The target is a DUF4019 domain-containing protein from Pseudoxanthomonas suwonensis.

Target sequence: MLLMPATLPAREFRSEAEMRAFTDQVMELASAGNLKAALDLVSEAYTVVPRAELEAMTGQALLQAPMVEGRFGNSLGHEFVKEEKAGKSIVRYVQKFEKHPVGWRFVFSKPADHWLVNSFFFSDTMAEQL

Starting nanobody, numbered sequentially along the chain: EVQLVESGGGLVQPGGSLRLSCAASGVYFNMNEMGWFRQAPGKGREFVATHLEKPWLGRTNYADSVKGRFTISRDNAGNSVYLQMNSLRAEDTAVYYCLFGKIPPDPSKPDKKYWGQGTQVTVSS

This is the structural model for those sequences.
Amino acid sequence: MLLMPATLPAREFRSEAEMRAFTDQVMELASAGNLKAALDLVSEAYTVVPRAELEAMTGQALLQAPMVEGRFGNSLGHEFVKEEKAGKSIVRYVQKFEKHPVGWRFVFSKPADHWLVNSFFFSDTMAEQL
Amino acid sequence: EVQLVESGGGLVQPGGSLRLSCAASGVYFNMNEMGWFRQAPGKGREFVATHLEKPWLGRTNYADSVKGRFTISRDNAGNSVYLQMNSLRAEDTAVYYCLFGKIPPDPSKPDKKYWGQGTQVTVSS
């Protein structure tokens, strides 16, 4: 699309501080038990990717959350782990549960002069690979 | 359309190690499904390792013949898949193929839509 598109543009981040404030906000919501708000927030940053695929993943995550709480116990909070850069920015957190951690990963790309959310994901095995 | 380029193969002695790499391009979003398969001469393509990163609960599976010796992984940027192969044996000789981001309908059969050219691993004295 060479002119203003009919869809909303992707969320853009102008600095590392903006990216960190965004990922901190997502993690605060998720670790405080408001997973839907967390996933809605990160999903709003994705306006140019297939929404059906994003919604399938986030829908499964919401459906599975009570089983995860039964297996891992209550969410106790989160910690920032690290940020790595090599043309991309990869931000990692751990969400602490009573019995097992869950790792979160956010990937930003810089196709021009600002950053876009490229991907995010979370799983127990991701915590094992920190 | 996803394109996969496998590399890192070569000639190695029994007991040696190799690290295979798979670079993915043409991806547009989450690439959370990974795998390695191999094909020895005159045989069908066989399962080696898979990792499926599902929300909350990831799952890694290895063929019994490689369990404890091979490790599937992903780089931090998420665009490459690796297979660390230790304690190599003659029966590990094969062309190795990666899967990344797509699951073929029948992974035991060749289908160029899902597979790259592969990388040759030869374990020989």

All structures and binding outcomes here are computed predictions, and none has been measured.

## Phe29Ile

The binder's Phe29, in CDR1, rests against target Tyr46 and Val49. Does the Phe29Ile mutant gain or lose affinity compared with the starting design?

Neither; predicted affinity is conserved. The isoleucine cannot be placed reliably, but the ring seems dispensable. The starting design remains the template.

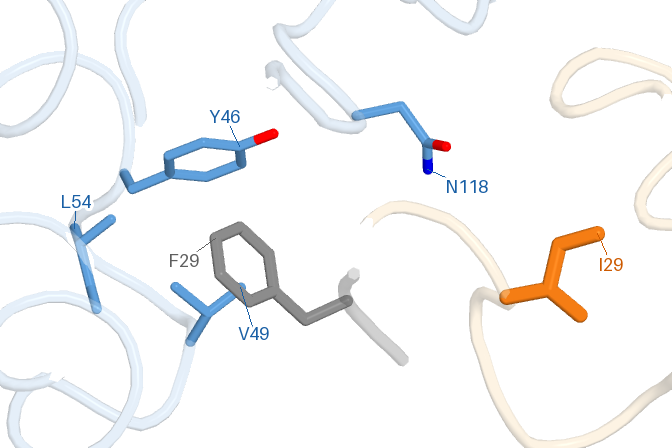
Phe29Ile on the earlier pose, with the old side chain gray, the new one orange and target Tyr46, Val49, Leu54 and Asn118 blue. Only one of the repeated predictions is pictured each time, with dashes for its possible hydrogen bonds; the text goes by what most predictions agree on, which may be fewer bonds.

## Tyr28Arg + Glu53Asp + Pro55Tyr

The binder's Tyr28 grazes target Val49. In CDR2, its Glu53 touches target Phe121, and its Pro55 meets target Met57, Ala61, Phe121 and Phe122. For binding, is Tyr28Arg + Glu53Asp + Pro55Tyr an upgrade or a downgrade?

A predicted downgrade. No dependable pose emerges, and the blame cannot be divided among the changes.

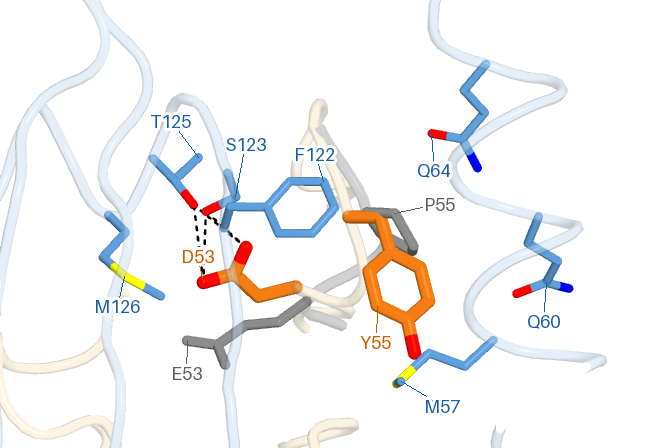
Pro55Tyr and Glu53Asp near target Met57, Phe122 and Ser123.

## Tyr28Trp + Leu57Asn + Gly58Arg

Binder Tyr28 lies by target Val49, binder Leu57 contacts target Met67 and Phe72, and binder Gly58's backbone hydrogen-bonds to target Asp124. Would you expect Tyr28Trp + Leu57Asn + Gly58Arg to loosen the binder's hold?

Yes, the modelled hold loosens. Polar asparagine may suit leucine's greasy neighbours poorly, but the pose is uncertain and any of the changes could contribute.

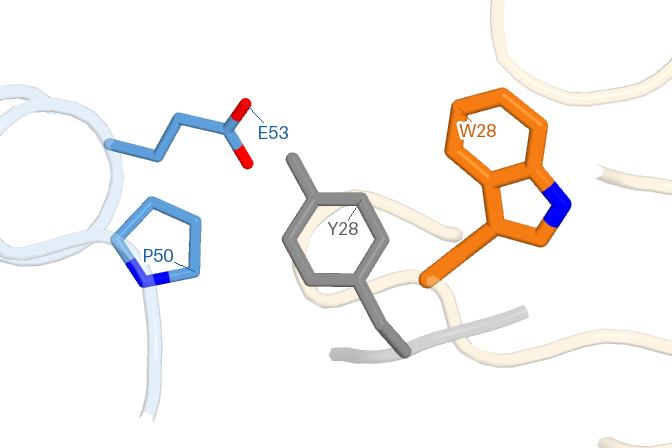
Tyr28Trp on the earlier pose, beside target Pro50 and Glu53.

## Gly58Gln

Binder Gly58 bonds to target Asp124 through its backbone. Does Gly58Gln weaken or strengthen binding?

It weakens predicted binding. Glutamine could in principle keep a backbone bond, and without a trustworthy pose the loss is unexplained.

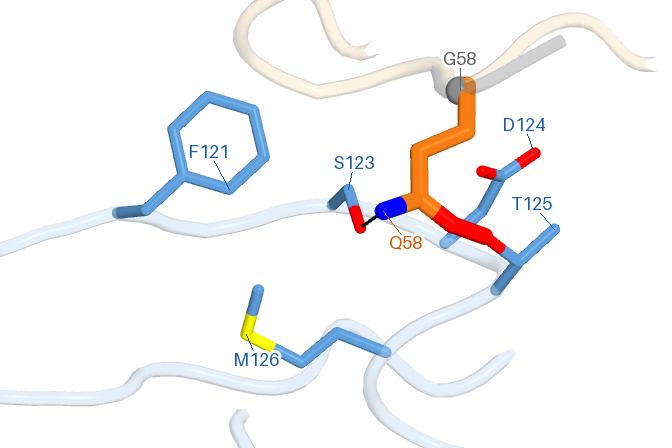
Gly58Gln near target Phe121, Ser123, Asp124 and Thr125.

## Phe29Leu

Binder Phe29 leans on target Tyr46 and Val49. With Phe29Leu, does the binder become less sticky?

No, it is predicted to become stickier, and this mutant is the new template. Leucine only brushes target Asn118, so the contacts do not explain the gain.

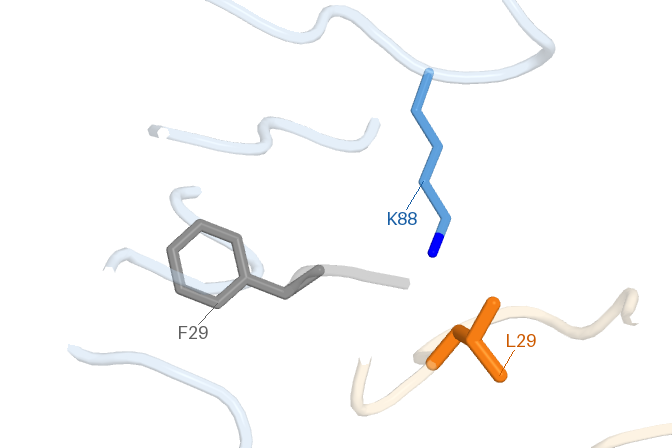
Phe29Leu near target Lys88, with the old binder laid onto the new pose.

## Leu57Tyr

Binder Leu57 sits against target Met67 and Phe72. Does the Leu57Tyr mutant gain or lose affinity compared with the template?

It loses predicted affinity. The larger ring may fit poorly in the loop as it stands, though its placement is unresolved.

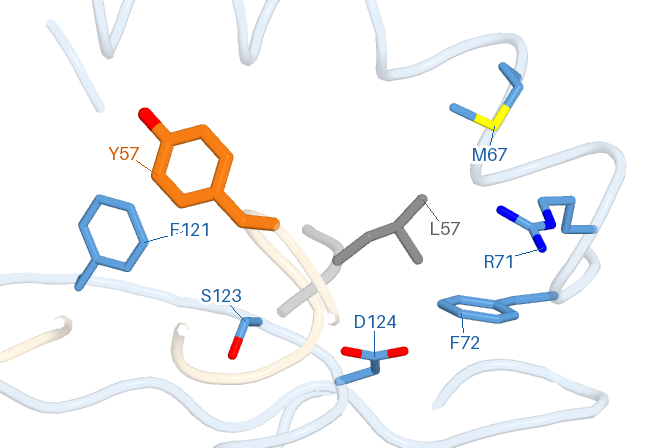
Leu57Tyr on the earlier pose, near target Met67, Arg71 and Phe72.

## Glu53Gln + Trp56Ile

Binder Glu53 now touches target Phe121 and Met126 and hydrogen-bonds to Ser123 and Thr125. Binder Trp56 nestles among target Leu35, Ala61, Gln64, Ala65, Val68, Phe97, Val102 and Phe122, bonding to the backbones of Ala61, Phe122 and Asp124. Is Glu53Gln + Trp56Ile an upgrade or a downgrade for binding?

A large predicted downgrade, with no reliable pose. Isoleucine probably cannot fill tryptophan's pocket, and glutamine removes a charge, but their effects are not separated.

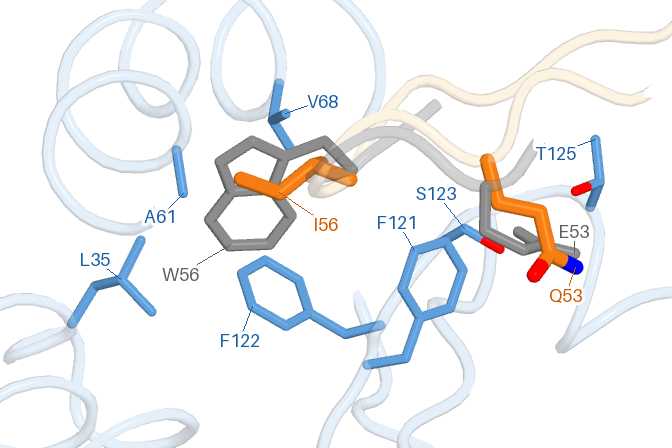
Trp56Ile and Glu53Gln among target Leu35, Ala61, Val68, Phe121 and Phe122.

## Leu57Pro

Binder Leu57, next to Trp56, touches target Met67 and Phe72. Would you expect Leu57Pro to loosen the hold?

Yes, the computed hold loosens greatly. The structure is uncertain, but proline restricts the backbone and lacks an amide hydrogen, which could disturb this loop's bonds to the target.

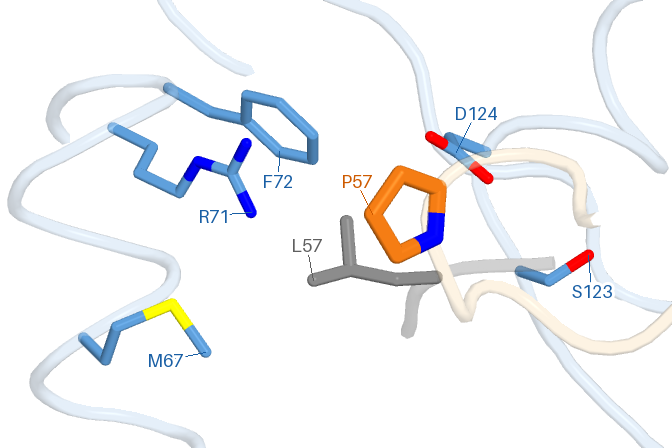
Leu57Pro on the earlier pose, near target Met67, Phe72 and Asp124.

## Glu53Ile

Binder Glu53 hydrogen-bonds to target Ser123 and Thr125 while touching Phe121 and Met126. Does Glu53Ile weaken or strengthen binding?

It sharply weakens predicted binding. No clear pose results, but isoleucine's side chain cannot hydrogen-bond, a likely cost beside these hydroxyl groups.

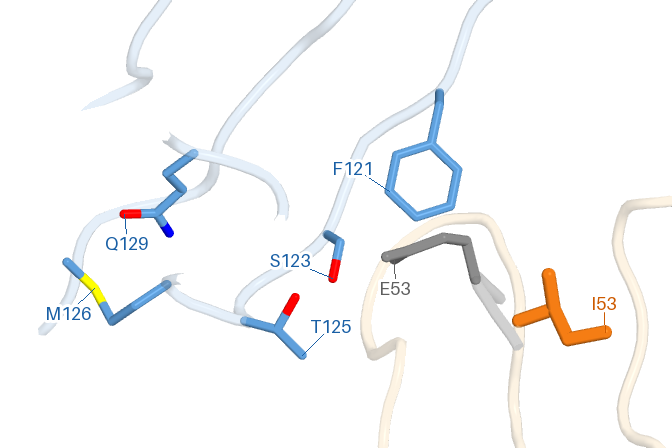
Glu53Ile near target Phe121, Ser123, Thr125 and Met126.

## Pro55Tyr + Leu57Tyr + Gly58Glu

Binder Pro55 meets target Met57, Ala61, Phe121 and Phe122; binder Leu57 touches target Met67 and Phe72; binder Gly58 bonds to target Asp124. With Pro55Tyr + Leu57Tyr + Gly58Glu, does the binder become less sticky?

No, it is predicted to be far stickier, and this mutant becomes the template. The pose shifts. Tyr55 keeps proline's partners and adds target Phe120, while Tyr57 only skims the surface. Glu58 retains the backbone bond, touches target Phe121 and hydrogen-bonds to Ser123 and Thr125.

Elsewhere, binder Tyr28 and Met31 settle against target Val49 and Met57 respectively, and binder Arg59 gains a salt bridge to target Asp124. Binder Asn32, His51 and Glu53 lose their respective contacts with target Phe121, Thr125 and Ser123. The new polar bonds plausibly help, but no single change can be credited. Since Leu57Tyr alone is unfavorable, context seems to matter.

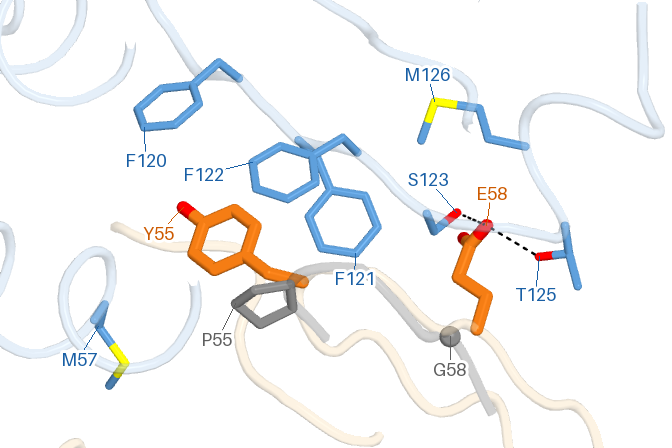
Pro55Tyr and Gly58Glu near target Met57, Phe120, Phe121, Ser123 and Thr125.

## Met31Phe

Binder Met31, in CDR1, lies against Met57 on a target helix. Does the Met31Phe mutant gain or lose affinity?

It loses a great deal of predicted affinity. A rigid ring may not fit where flexible methionine does, though no firm pose confirms this.

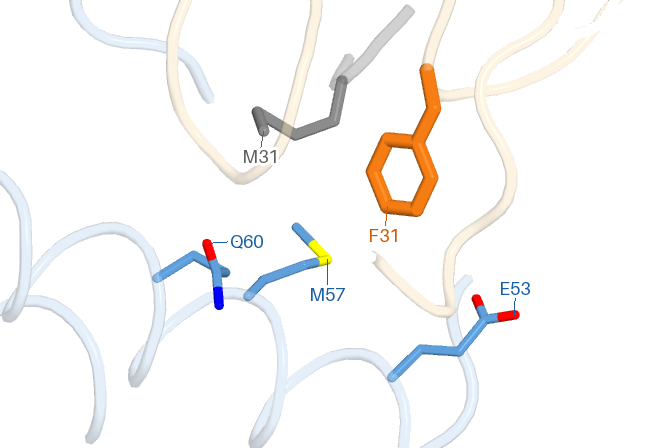
Met31Phe near target Glu53, Met57 and Gln60.

## Gly101Asn

Binder Gly101, in CDR3, has no consistent contact with the target. Is Gly101Asn an upgrade or a downgrade for binding?

A predicted downgrade. Asparagine makes no lasting contact either, and binder Pro105 loses its contact with target Ala56, suggesting that glycine helps shape the loop.

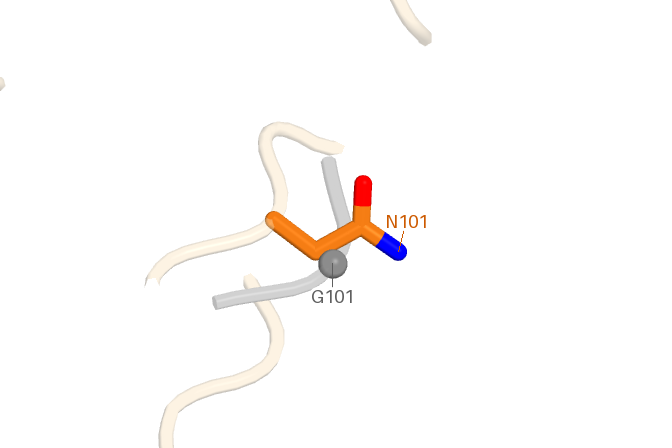
Gly101Asn, with no target residue close enough to draw.

## Arg59Leu

Binder Arg59, in CDR2, forms a salt bridge with target Asp124 but also lies near positive Arg71. Would you expect Arg59Leu to loosen the hold?

Yes, the modelled hold loosens markedly. The pose is unsettled, but losing the salt bridge probably outweighs any relief from repulsion.

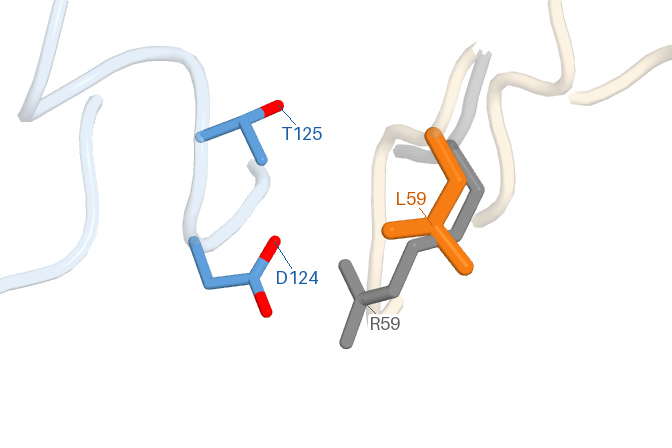
Arg59Leu on the earlier pose, beside target Asp124 and Thr125.

## Trp56Tyr + Glu58Phe

Binder Trp56 fills the pocket around target Leu35, Val68 and Phe97, and binder Glu58 bonds to target Ser123 and Thr125. Does Trp56Tyr + Glu58Phe weaken or strengthen binding?

It greatly weakens predicted binding, leaving no credible pose. Tyrosine may underfill the pocket, and phenylalanine cannot make glutamate's side-chain bonds; either or both could be responsible.

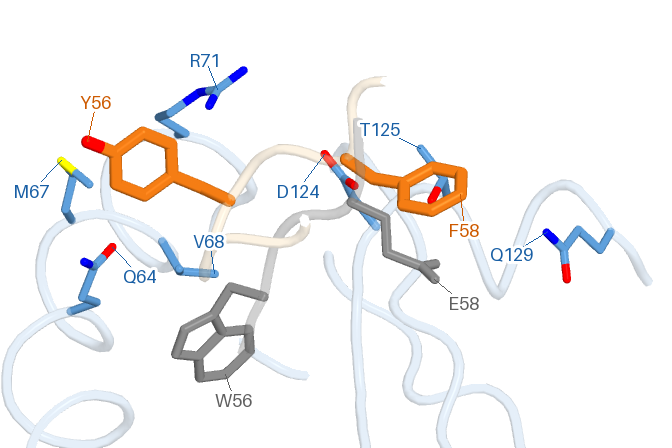
Trp56Tyr and Glu58Phe on the earlier pose, near target Gln64, Val68, Asp124 and Thr125.

## Asn30Leu + Tyr55Pro

Binder Asn30, in CDR1, touches target Phe121, and binder Tyr55 meets target Met57, Ala61 and Phe120 through Phe122. With Asn30Leu + Tyr55Pro, does the binder become less sticky?

No, it is predicted to become stickier, making this the template. Leu30 lies against target Val49, Glu53, Leu54 and Met57, and the restored Pro55 keeps target Met57, Ala61 and Phe122. Binder Leu29 gains a backbone hydrogen bond to target Tyr46. Covering that largely hydrophobic patch with leucine may help, though neither change is tested alone.

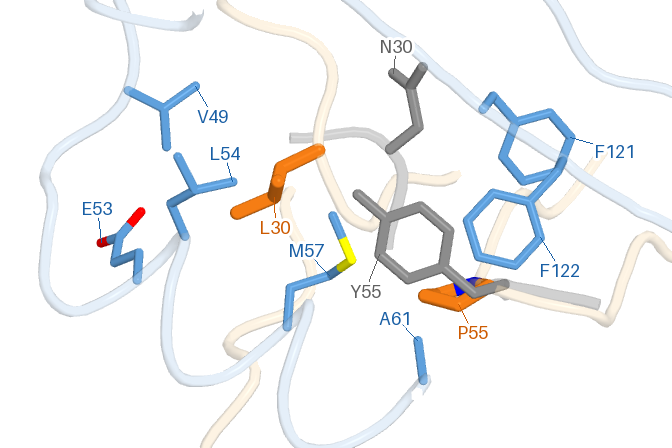
Tyr55Pro and Asn30Leu near target Val49, Leu54, Met57 and Phe122.

## Tyr28Val + Leu29Asp

Binder Tyr28 now rests on target Val49 and Pro50 and hydrogen-bonds to target Glu53, while binder Leu29's backbone bonds to target Tyr46. Does Tyr28Val + Leu29Asp gain or lose affinity?

It loses predicted affinity heavily. Val28 merely grazes target Asn118, and Asp29 sits near the likewise negative target Glu53. Binder Leu30 loses its contact with that glutamate, binder Pro105 loses its bond to target Gln60, and binder Arg74 approaches target Arg105. Lost packing and charge repulsion probably both contribute.

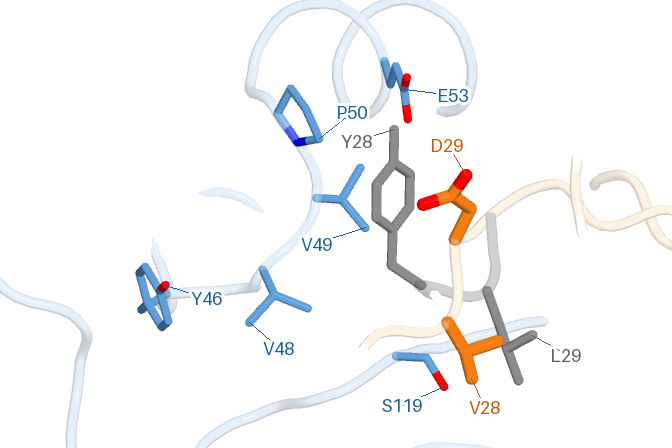
Tyr28Val and Leu29Asp near target Tyr46, Val49, Pro50 and Glu53.

## What does this target want?

The best design carries Phe29Leu + Asn30Leu + Leu57Tyr + Gly58Glu. It is predicted to bind far better than the start, with moderate confidence in its interface.

Final sequence: EVQLVESGGGLVQPGGSLRLSCAASGVYLLMNEMGWFRQAPGKGREFVATHLEKPWYERTNYADSVKGRFTISRDNAGNSVYLQMNSLRAEDTAVYYCLFGKIPPDPSKPDKKYWGQGTQVTVSS

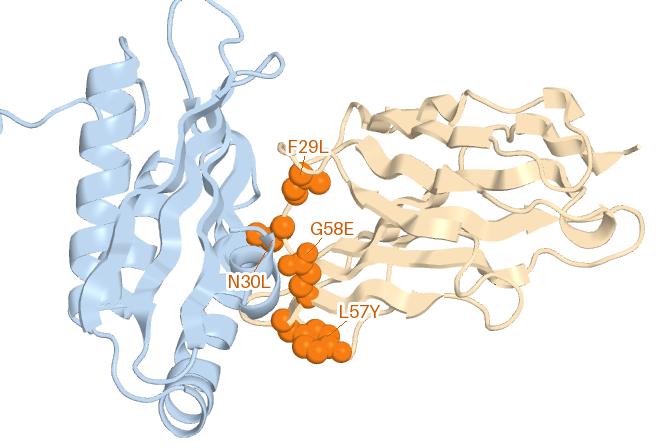
The final complex, with the target pale blue, the binder pale orange and the changed side chains as orange spheres.

The predictions favor a binder anchored by CDR2, with Trp56 in the hydrophobic pocket and Pro55 beside it. They favor glutamate at binder position 58, bonding to target Ser123 and Thr125, and at position 53, which ends in a salt bridge with target Arg105. Binder Arg59 is worth keeping, although its salt bridge is not among the final contacts.

In CDR1, they favor Tyr28 and the nonaromatic hydrophobic side chains of Leu30 and Met31, covering the target from Val49 to Met57. In CDR3, Lys102 pairs with target Glu53 and Pro105 rests on the same helix.

They disfavor hydrophobic replacements at binder positions 53 and 59, proline at 57, phenylalanine at 31 and asparagine at 101. Replacing Trp56 or placing an acid near target Glu53 also looks costly, though that evidence comes only from combined changes.